# Fitting a minibinder to an ArsR family regulator

How can a small protein complement a surface where oily methionines and leucines lie among charges of both signs? Nonpolar groups need cover, while any charge that loses its water needs a suitable partner. That is the problem posed by this largely helical site on an ArsR family transcriptional regulator from Caulobacteraceae.

Target sequence: MKTTLAERMRESLRLTILEHLGRLESRTINERVLRVVLRDMGQETATPVLRGELAWLERQGLIVLRDTETGCAIAVLTERGDLCQRGVTQEPGVERPALA

Starting minibinder, 93 residues: SKERESLLELYRKQFKRMGKDFDAMIEGDPEYWDKDTGKPYDIEDVLYYFIKVVGYLKLIIKLGDEEEAKEYKKLLKEYKKKFKEYVKEKLAQ

Folding the sequences together gives this model.
Amino acid sequence: MKTTLAERMRESLRLTILEHLGRLESRTINERVLRVVLRDMGQETATPVLRGELAWLERQGLIVLRDTETGCAIAVLTERGDLCQRGVTQEPGVERPALA
Amino acid sequence: SKERESLLELYRKQFKRMGKDFDAMIEGDPEYWDKDTGKPYDIEDVLYYFIKVVGYLKLIIKLGDEEEAKEYKKLLKEYKKKFKEYVKEKLAQ
């Protein structure tokens, strides 16, 4: 069964977030910086939409969110999230990293 | 910075990989056909790869130095042209 383009783009966004976190020594990125990255790649994402995807990632245990009450959440990559973005594990709802 | 270089490494790697796949898809190489269907990838698959390739090219252009940005702006124009020609050819069938 084939996923829609919209679903693939959502799953791709989730992987993009995890991949960026995986490249940062702190494994941490704030919501504002992440929105700039997405805008720069031509995939500008509204604030409530991005917050929804971050919440989804946290519910799956792939990230931890901090400072959600301040209007600019901070996303922290978990070990499970790191394994996922490296392609070691597969998580339903996250695009698989392409061939290694 | 080290983080900037690490991000550029990610973007270059993703562009190289996705770009290679995109190029193979639009050439119609039978070895690169969709194994689930036994046919060439459809236009929606190609569009997905195109969007990803363009996204990573844009990030390299933004984050890279002047020399790299100029090189990758040229590549961005080339990929847009390739996709445009692919769509045109597909519709002519």
């Amino acid at each position: 069964m084939k996923t829609t383009l919209a679903e693939r783009m959502r799953e791709s966004l989730r992987l993009t977030i995890l991949e960026h976190l995986g490249r940062l020594e702190s494994r941490t990125i704030n919501e504002r910086v992440l929105r700039v990255v997405l805008r720069d790649m031509g995939q500008e994402t509204a604030t409530p939409v991005l917050r929804g995807e971050l919440a989804w990632l946290e519910r799956q245990g792939l990230i931890v969110l901090r400072d959600t009450e301040t209007g600019c959440a901070i996303a922290v990559l978990t070990e499970r999230g790191d394994l996922c973005q490296r392609g070691v594990t597969q998580e339903p709802g996250v695009e698989r990293p392409a061939l290694a | 910075s080290k983080e900037r270089e690490s991000l550029l490494e990610l973007y270059r790697k993703q562009f190289k990989r996705m770009g290679k796949d995109f190029d193979a898809m639009i050439e119609g190489d039978p070895e690169y056909w969709d194994k689930d269907t036994g046919k060439p990838y459809d236009i929606e698959d190609v569009l997905y790869y195109f969007i990803k390739v363009v996204g990573y090219l844009k990030l390299i252009i933004k984050l890279g130095d002047e020399e790299e940005a100029k090189e990758y702006k040229k590549l961005l124009k080339e990929y847009k042209k390739k996709f445009k020609e692919y769509v045109k050819e597909k519709l002519a069938q």

Every structure and effect described here comes from computational prediction, not measurement. Target residues are always identified as such, and all others belong to the binder.

At the start, the binder's first helix lies against target E19, H20 and R23. Its second helix reaches from target L5, R8 and M9 to target D40 and M41. Each mutant is made from, and compared with, the best design so far, called the incumbent.

## 1. I51G

Suppose I51G were present: would the design become a poorer binder? Yes, a far poorer one, by prediction.

I51, in helix 2, rests against target M9, whereas glycine makes no lasting contact. L47 also loses target L5, K58 loses target M41, and Y48 changes hydrogen-bond partners. Removing the side chain probably leaves a hydrophobic gap and may loosen the helix. The starting design remains the incumbent.

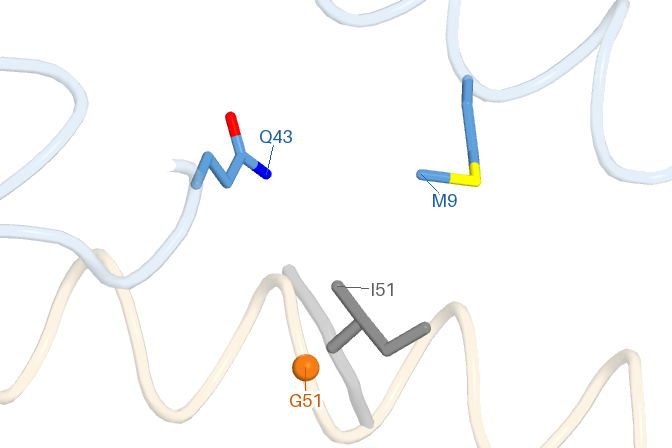
I51G near target M9 and Q43, with the old side chain gray, the new one orange and target residues blue. These views use one predicted model apiece and draw its polar contacts as dashes; a bond that most other predictions lack is treated as absent in the text.

## 2. D34S and I51G

How would you rate D34S with I51G as a modification to binding? Very harmful, the prediction says.

Loop position 34 has no stable target contact as either aspartate or serine. G51 again gives up target M9, and the same packing on target L5 and M41 disappears. Since I51G alone does similar damage, D34S offers no evident rescue.

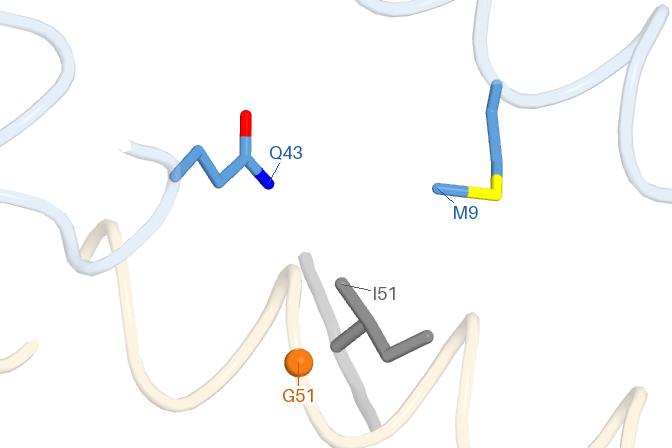
I51G in the double mutant, beside target M9 and Q43.

## 3. I51E and L59E

In your view, do I51E and L59E make the binder stick better? No, predicted binding becomes far worse.

In the incumbent, these helix 2 residues cover target M9 and target D40 and M41, respectively. The mutant cannot be placed reliably, so its contacts are unknown. Carboxylates plausibly fit badly against methionines and beside an aspartate, but the two edits' effects cannot be separated.

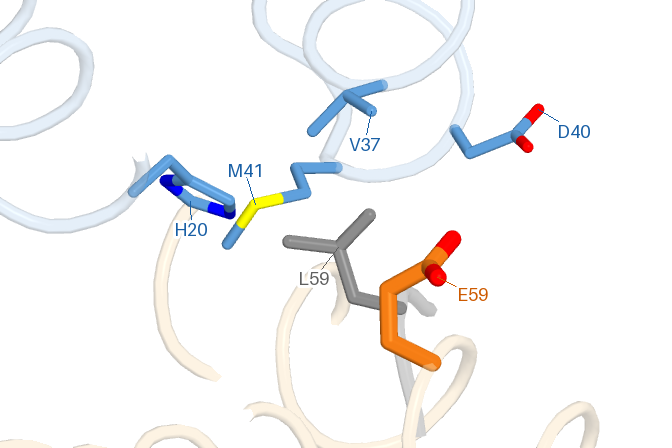
L59E with target H20, V37, D40 and M41.

## 4. Y11R and L47A

Is Y11R with L47A something you would regret ordering? Probably, as computed binding falls sharply.

Y11, in helix 1, ordinarily lies against target H20 and hydrogen-bonds to it, while L47, in helix 2, meets target L5. No dependable arrangement emerges for the mutant. A new charge at 11 or reduced bulk at 47 could disturb the interface or the binder's own fold.

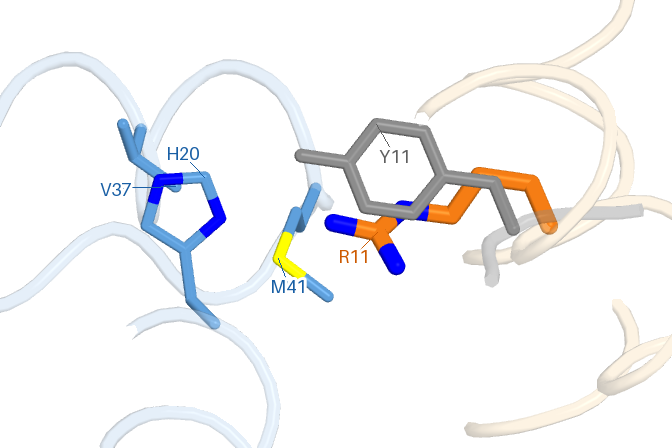
Y11R with target H20, V37 and M41.

## 5. K81E

Say we engineer K81E into the binder: gain, loss, or no real change in binding? No real change is predicted.

Position 81, in helix 3, holds no steady contact with the target before or after, which may be why reversing its charge matters little. L47 loses its contact with target L5 at no apparent cost. The starting design is still the incumbent.

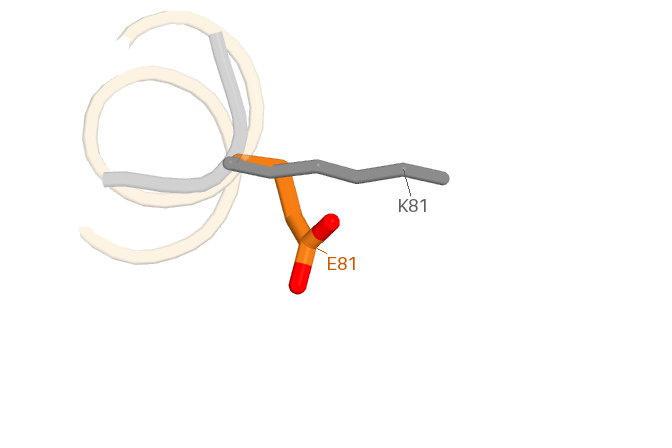
K81E, with no target residue near enough to draw.

## 6. R17N and K62E

Suppose R17N and K62E were both present: would binding suffer? Yes, it is expected to suffer greatly.

In the incumbent, R17 in helix 1 touches target A98, and K62 in helix 2 lies against target D40. The mutant has no trustworthy placement. Repulsion between E62 and target D40 is a reasonable guess, although shortening and neutralizing residue 17 may also matter.

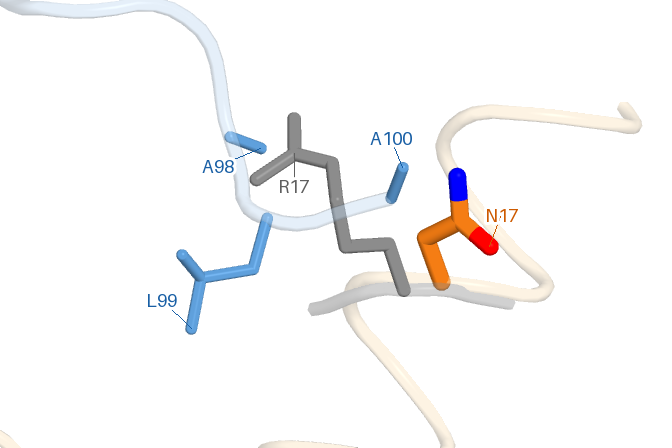
R17N with target A98, L99 and A100.

## 7. E44R and Y48R

How do E44R and Y48R together rate for binding? Harmful, most likely, with a plain drop in the prediction.

Both sit in helix 2. R44 settles against target L5, which E44 only grazes. Y48 spreads over target L5, R8, M9 and S12 and hydrogen-bonds to target E95. R48 retains target R8 and M9 and forms a salt bridge with target E95, but brings positive charge close to target R8. That repulsion may outweigh the new contacts, though neither edit is tested alone.

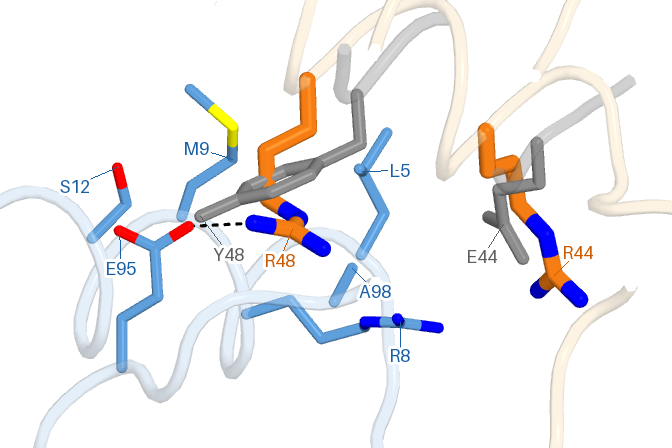
Y48R and E44R with target L5, R8, M9, S12, E95 and A98.

## 8. Y56R

Would you say Y56R makes the binder stick better? Yes, it greatly improves predicted binding.

Y56, in helix 2, only brushes target T16 and E19. R56 lies along target M41 and hydrogen-bonds to that residue's backbone and to target Q43. Arginine seems suited to this spot because it combines a long stem for packing with a tip that donates hydrogen bonds.

The binder also shifts. Y11 moves from target H20 to target M41, L7 takes over against target H20, R17 forms a salt bridge with target E19, and L47 leaves target L5. This mutant becomes the incumbent.

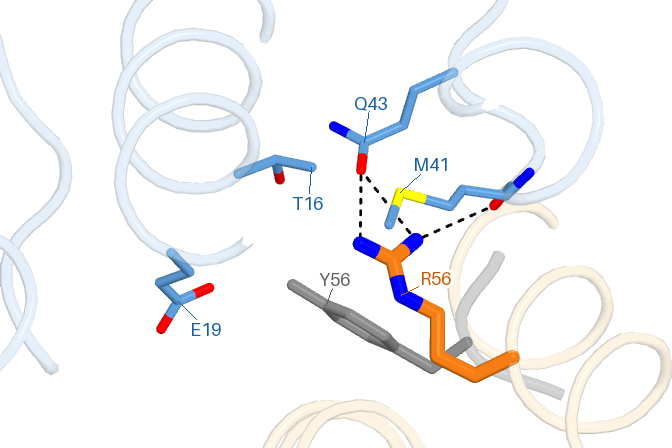
Y56R with target T16, E19, M41 and Q43.

## 9. Y41D and D45E

Would you regret ordering Y41D with D45E? No, modelled binding improves.

Loop residue Y41 scarcely reaches target L99, and D41 has no lasting contact. In helix 2, E45 preserves the salt bridge that D45 makes with target R8 and adds packing against target L5. Y49 also gains a hydrogen bond to target R8. Glutamate's extra methylene may supply useful reach, but the credit belongs to the pair. Both edits join Y56R in the incumbent.

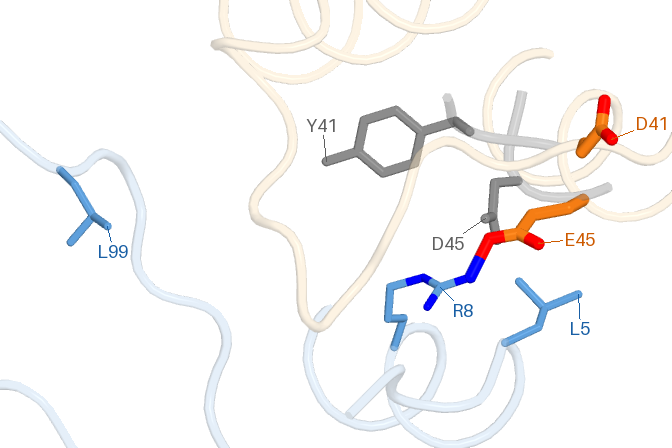
D45E and Y41D with target L5, R8 and L99.

## 10. S6Q

Say we introduce S6Q: gain, loss, or no real change? A large loss in predicted binding.

S6, in helix 1, nestles against target R23 and hydrogen-bonds with it. Q6 merely skims target R23 and E25. E3 loses its hydrogen bond to the backbone of target E25, and L10 and Y11 replace L7 against target H20. Glutamine is probably too long for the close approach that serine allows.

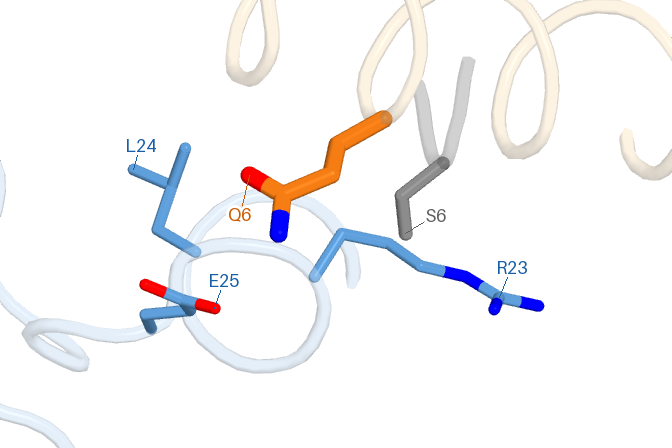
S6Q with target R23, L24 and E25.

## 11. L59T

With L59T present, would this be a poorer binder? No, it is predicted to be about as good as before.

L59, in helix 2, leans on target D40 and M41. Threonine instead hydrogen-bonds to the backbone of target D40, while R56 gains a hydrogen bond to target T16. These polar contacts may offset the lost packing. The incumbent keeps L59.

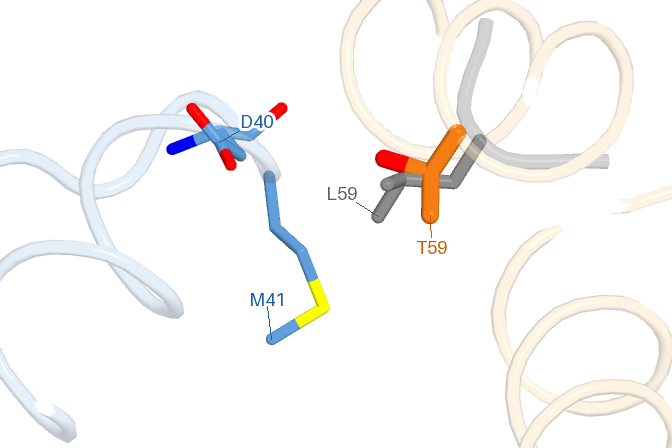
L59T with target D40 and M41.

## 12. D36W and L59R

What rating would you give D36W with L59R? Neutral, most likely, judging by computed binding.

Loop residue D36 hardly meets target M1 and K2, whereas W36 rests on target R8. R59 gives up target M41 but forms a salt bridge with target D40, and R56 again bonds to target T16. The added contacts look favorable and do not explain the lack of gain. Neither edit is kept.

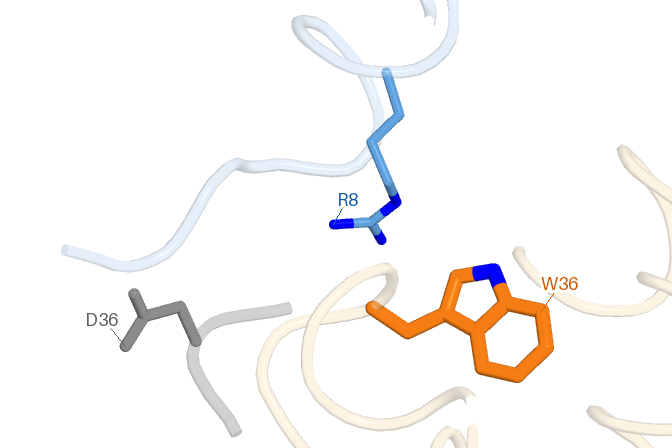
D36W beside target R8, with the old binder laid onto the new pose.

## 13. Y48Q

Do you think Y48Q makes the binder stick better? No, predicted binding stays roughly where it is.

In the incumbent, Y48 covers target L5 and M9 and hydrogen-bonds to target S12. Q48 keeps only target M9, which neighboring Y49 now touches too. The aromatic ring appears dispensable in this design, perhaps because Y49 compensates. The incumbent is unchanged.

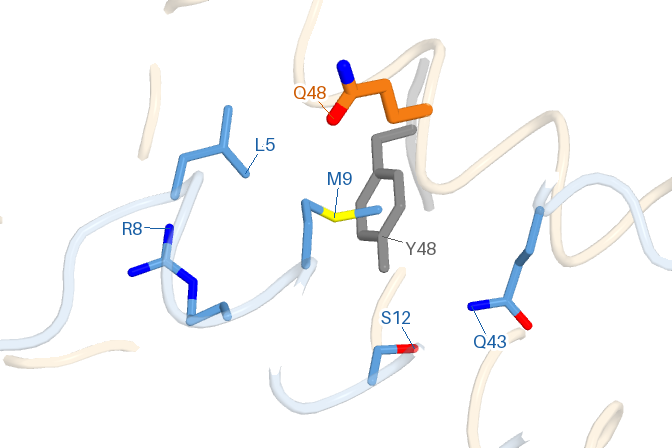
Y48Q with target L5, R8, M9, S12 and Q43.

## 14. L10A and K52N

Is L10A with K52N an order you would regret? Probably, since modelled binding gets much worse.

L10, in helix 1, normally lies across target E19 and R23. K52, in helix 2, hydrogen-bonds to target S12 and touches target Q43. Shortening both may remove support from both helices, but the mutant's placement is too uncertain to show which contacts go.

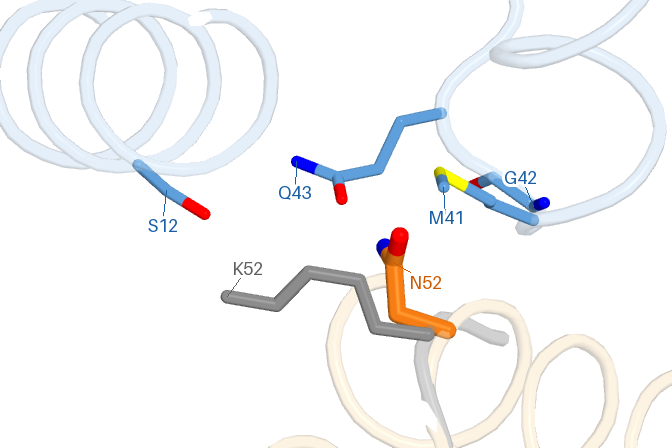
K52N with target S12, M41, G42 and Q43, the mutant laid onto the earlier design's pose.

## 15. Y11F

Say we build in Y11F: gain, loss, or no real change? No real change in expected binding.

Both rings sit against target M41. Y11 has had no hydrogen bond to target H20 since the shift that accompanies Y56R, so its hydroxyl seems to contribute little. The incumbent retains tyrosine.

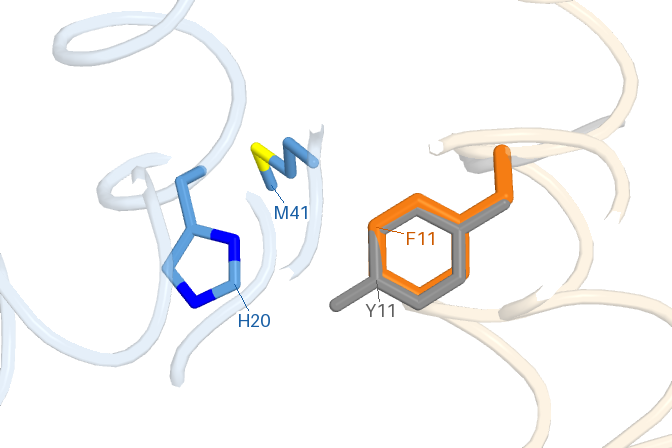
Y11F with target H20 and M41.

## 16. L59V

Suppose the binder carried L59V: would it bind less well? No, about equally well, by prediction.

Valine preserves leucine's packing against target D40 and M41, and R56 picks up the hydrogen bond to target T16. As with threonine, a smaller side chain appears sufficient here. The edit is not carried forward.

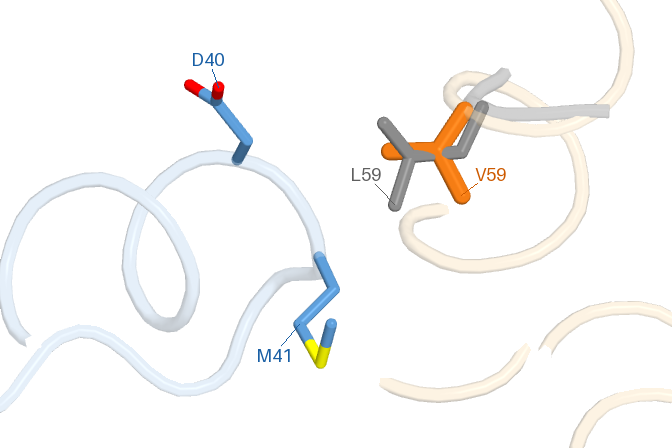
L59V with target D40 and M41.

## 17. L7T and R17I

How would you rate L7T combined with R17I? Very harmful to computed binding.

In helix 1, L7 touches target H20 and R23, but T7 keeps only the latter. R17 forms a salt bridge with target E19 and meets target P97, whereas I17 lies against target A98, L99 and A100. The binder shifts, and S6 and E9 lose their polar links to target R23. New contacts, including binder K2 with target E25, apparently cannot compensate. Either edit could be responsible.

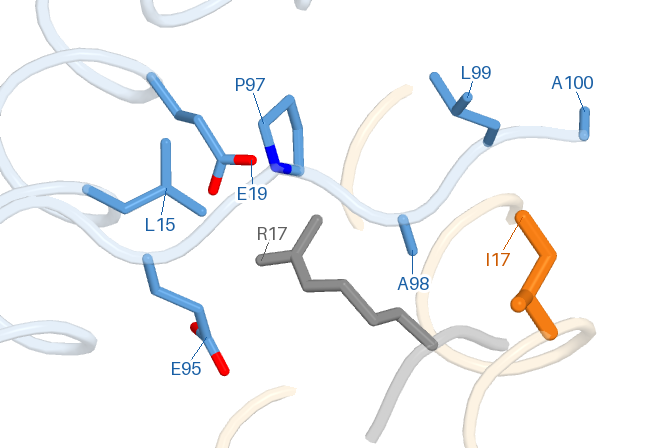
R17I with target L15, E19, E95, P97, A98, L99 and A100.

## 18. L7E

In your view, does L7E make the binder stick better? No, it makes predicted binding far worse.

Like threonine, glutamate stays against target R23 but loses target H20. E3 leaves target L24 and E25 for a salt bridge with target R23, and S6 loses its backbone hydrogen bond to that arginine. Both substitutions suggest that position 7 needs nonpolar bulk, despite the positive charge nearby.

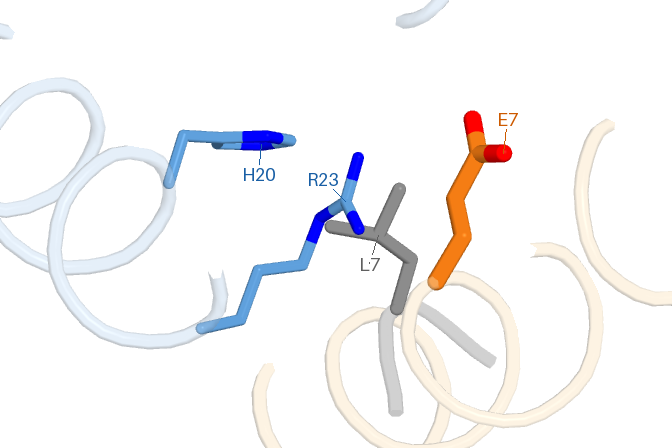
L7E with target H20 and R23.

## What this target wants

The best design overall is mutant 9, which carries Y41D, D45E and Y56R. It has a confidently modelled interface and is predicted to bind far better than the start.

Final sequence: SKERESLLELYRKQFKRMGKDFDAMIEGDPEYWDKDTGKPDDIEEVLYYFIKVVGRLKLIIKLGDEEEAKEYKKLLKEYKKKFKEYVKEKLAQ

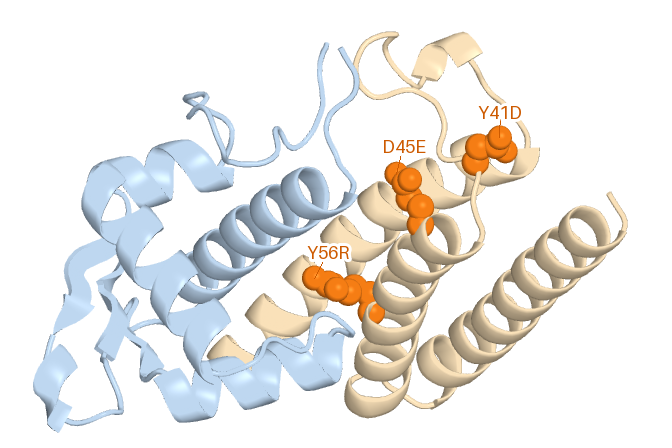
The whole final complex, with the target pale blue, the binder pale orange and side chains that differ from the start as orange spheres.

On helix 1, the predictions favor a close fit around target H20 and R23, with a small hydrogen-bonding serine at 6 and a nonpolar leucine at 7. Either tyrosine or phenylalanine serves at 11, against target M41. L10 and R17 beside target E19 seem worth keeping, as does K52 on helix 2, although that evidence comes from paired edits.

On helix 2, the clearest preferences are hydrophobic bulk at 51 and arginine at 56, reaching target M41 and Q43. Glutamate at 45, beside target L5 and R8, is favored together with aspartate at loop position 41. Position 48 accepts glutamine, and 59 accepts valine, threonine or, alongside D36W, arginine.

The predictions argue against glycine at 51, glutamine at 6 and glutamate at 7. More tentatively, they discourage putting like charges together, whether an acid at 59 or 62 near target D40 or arginine at 48 near target R8.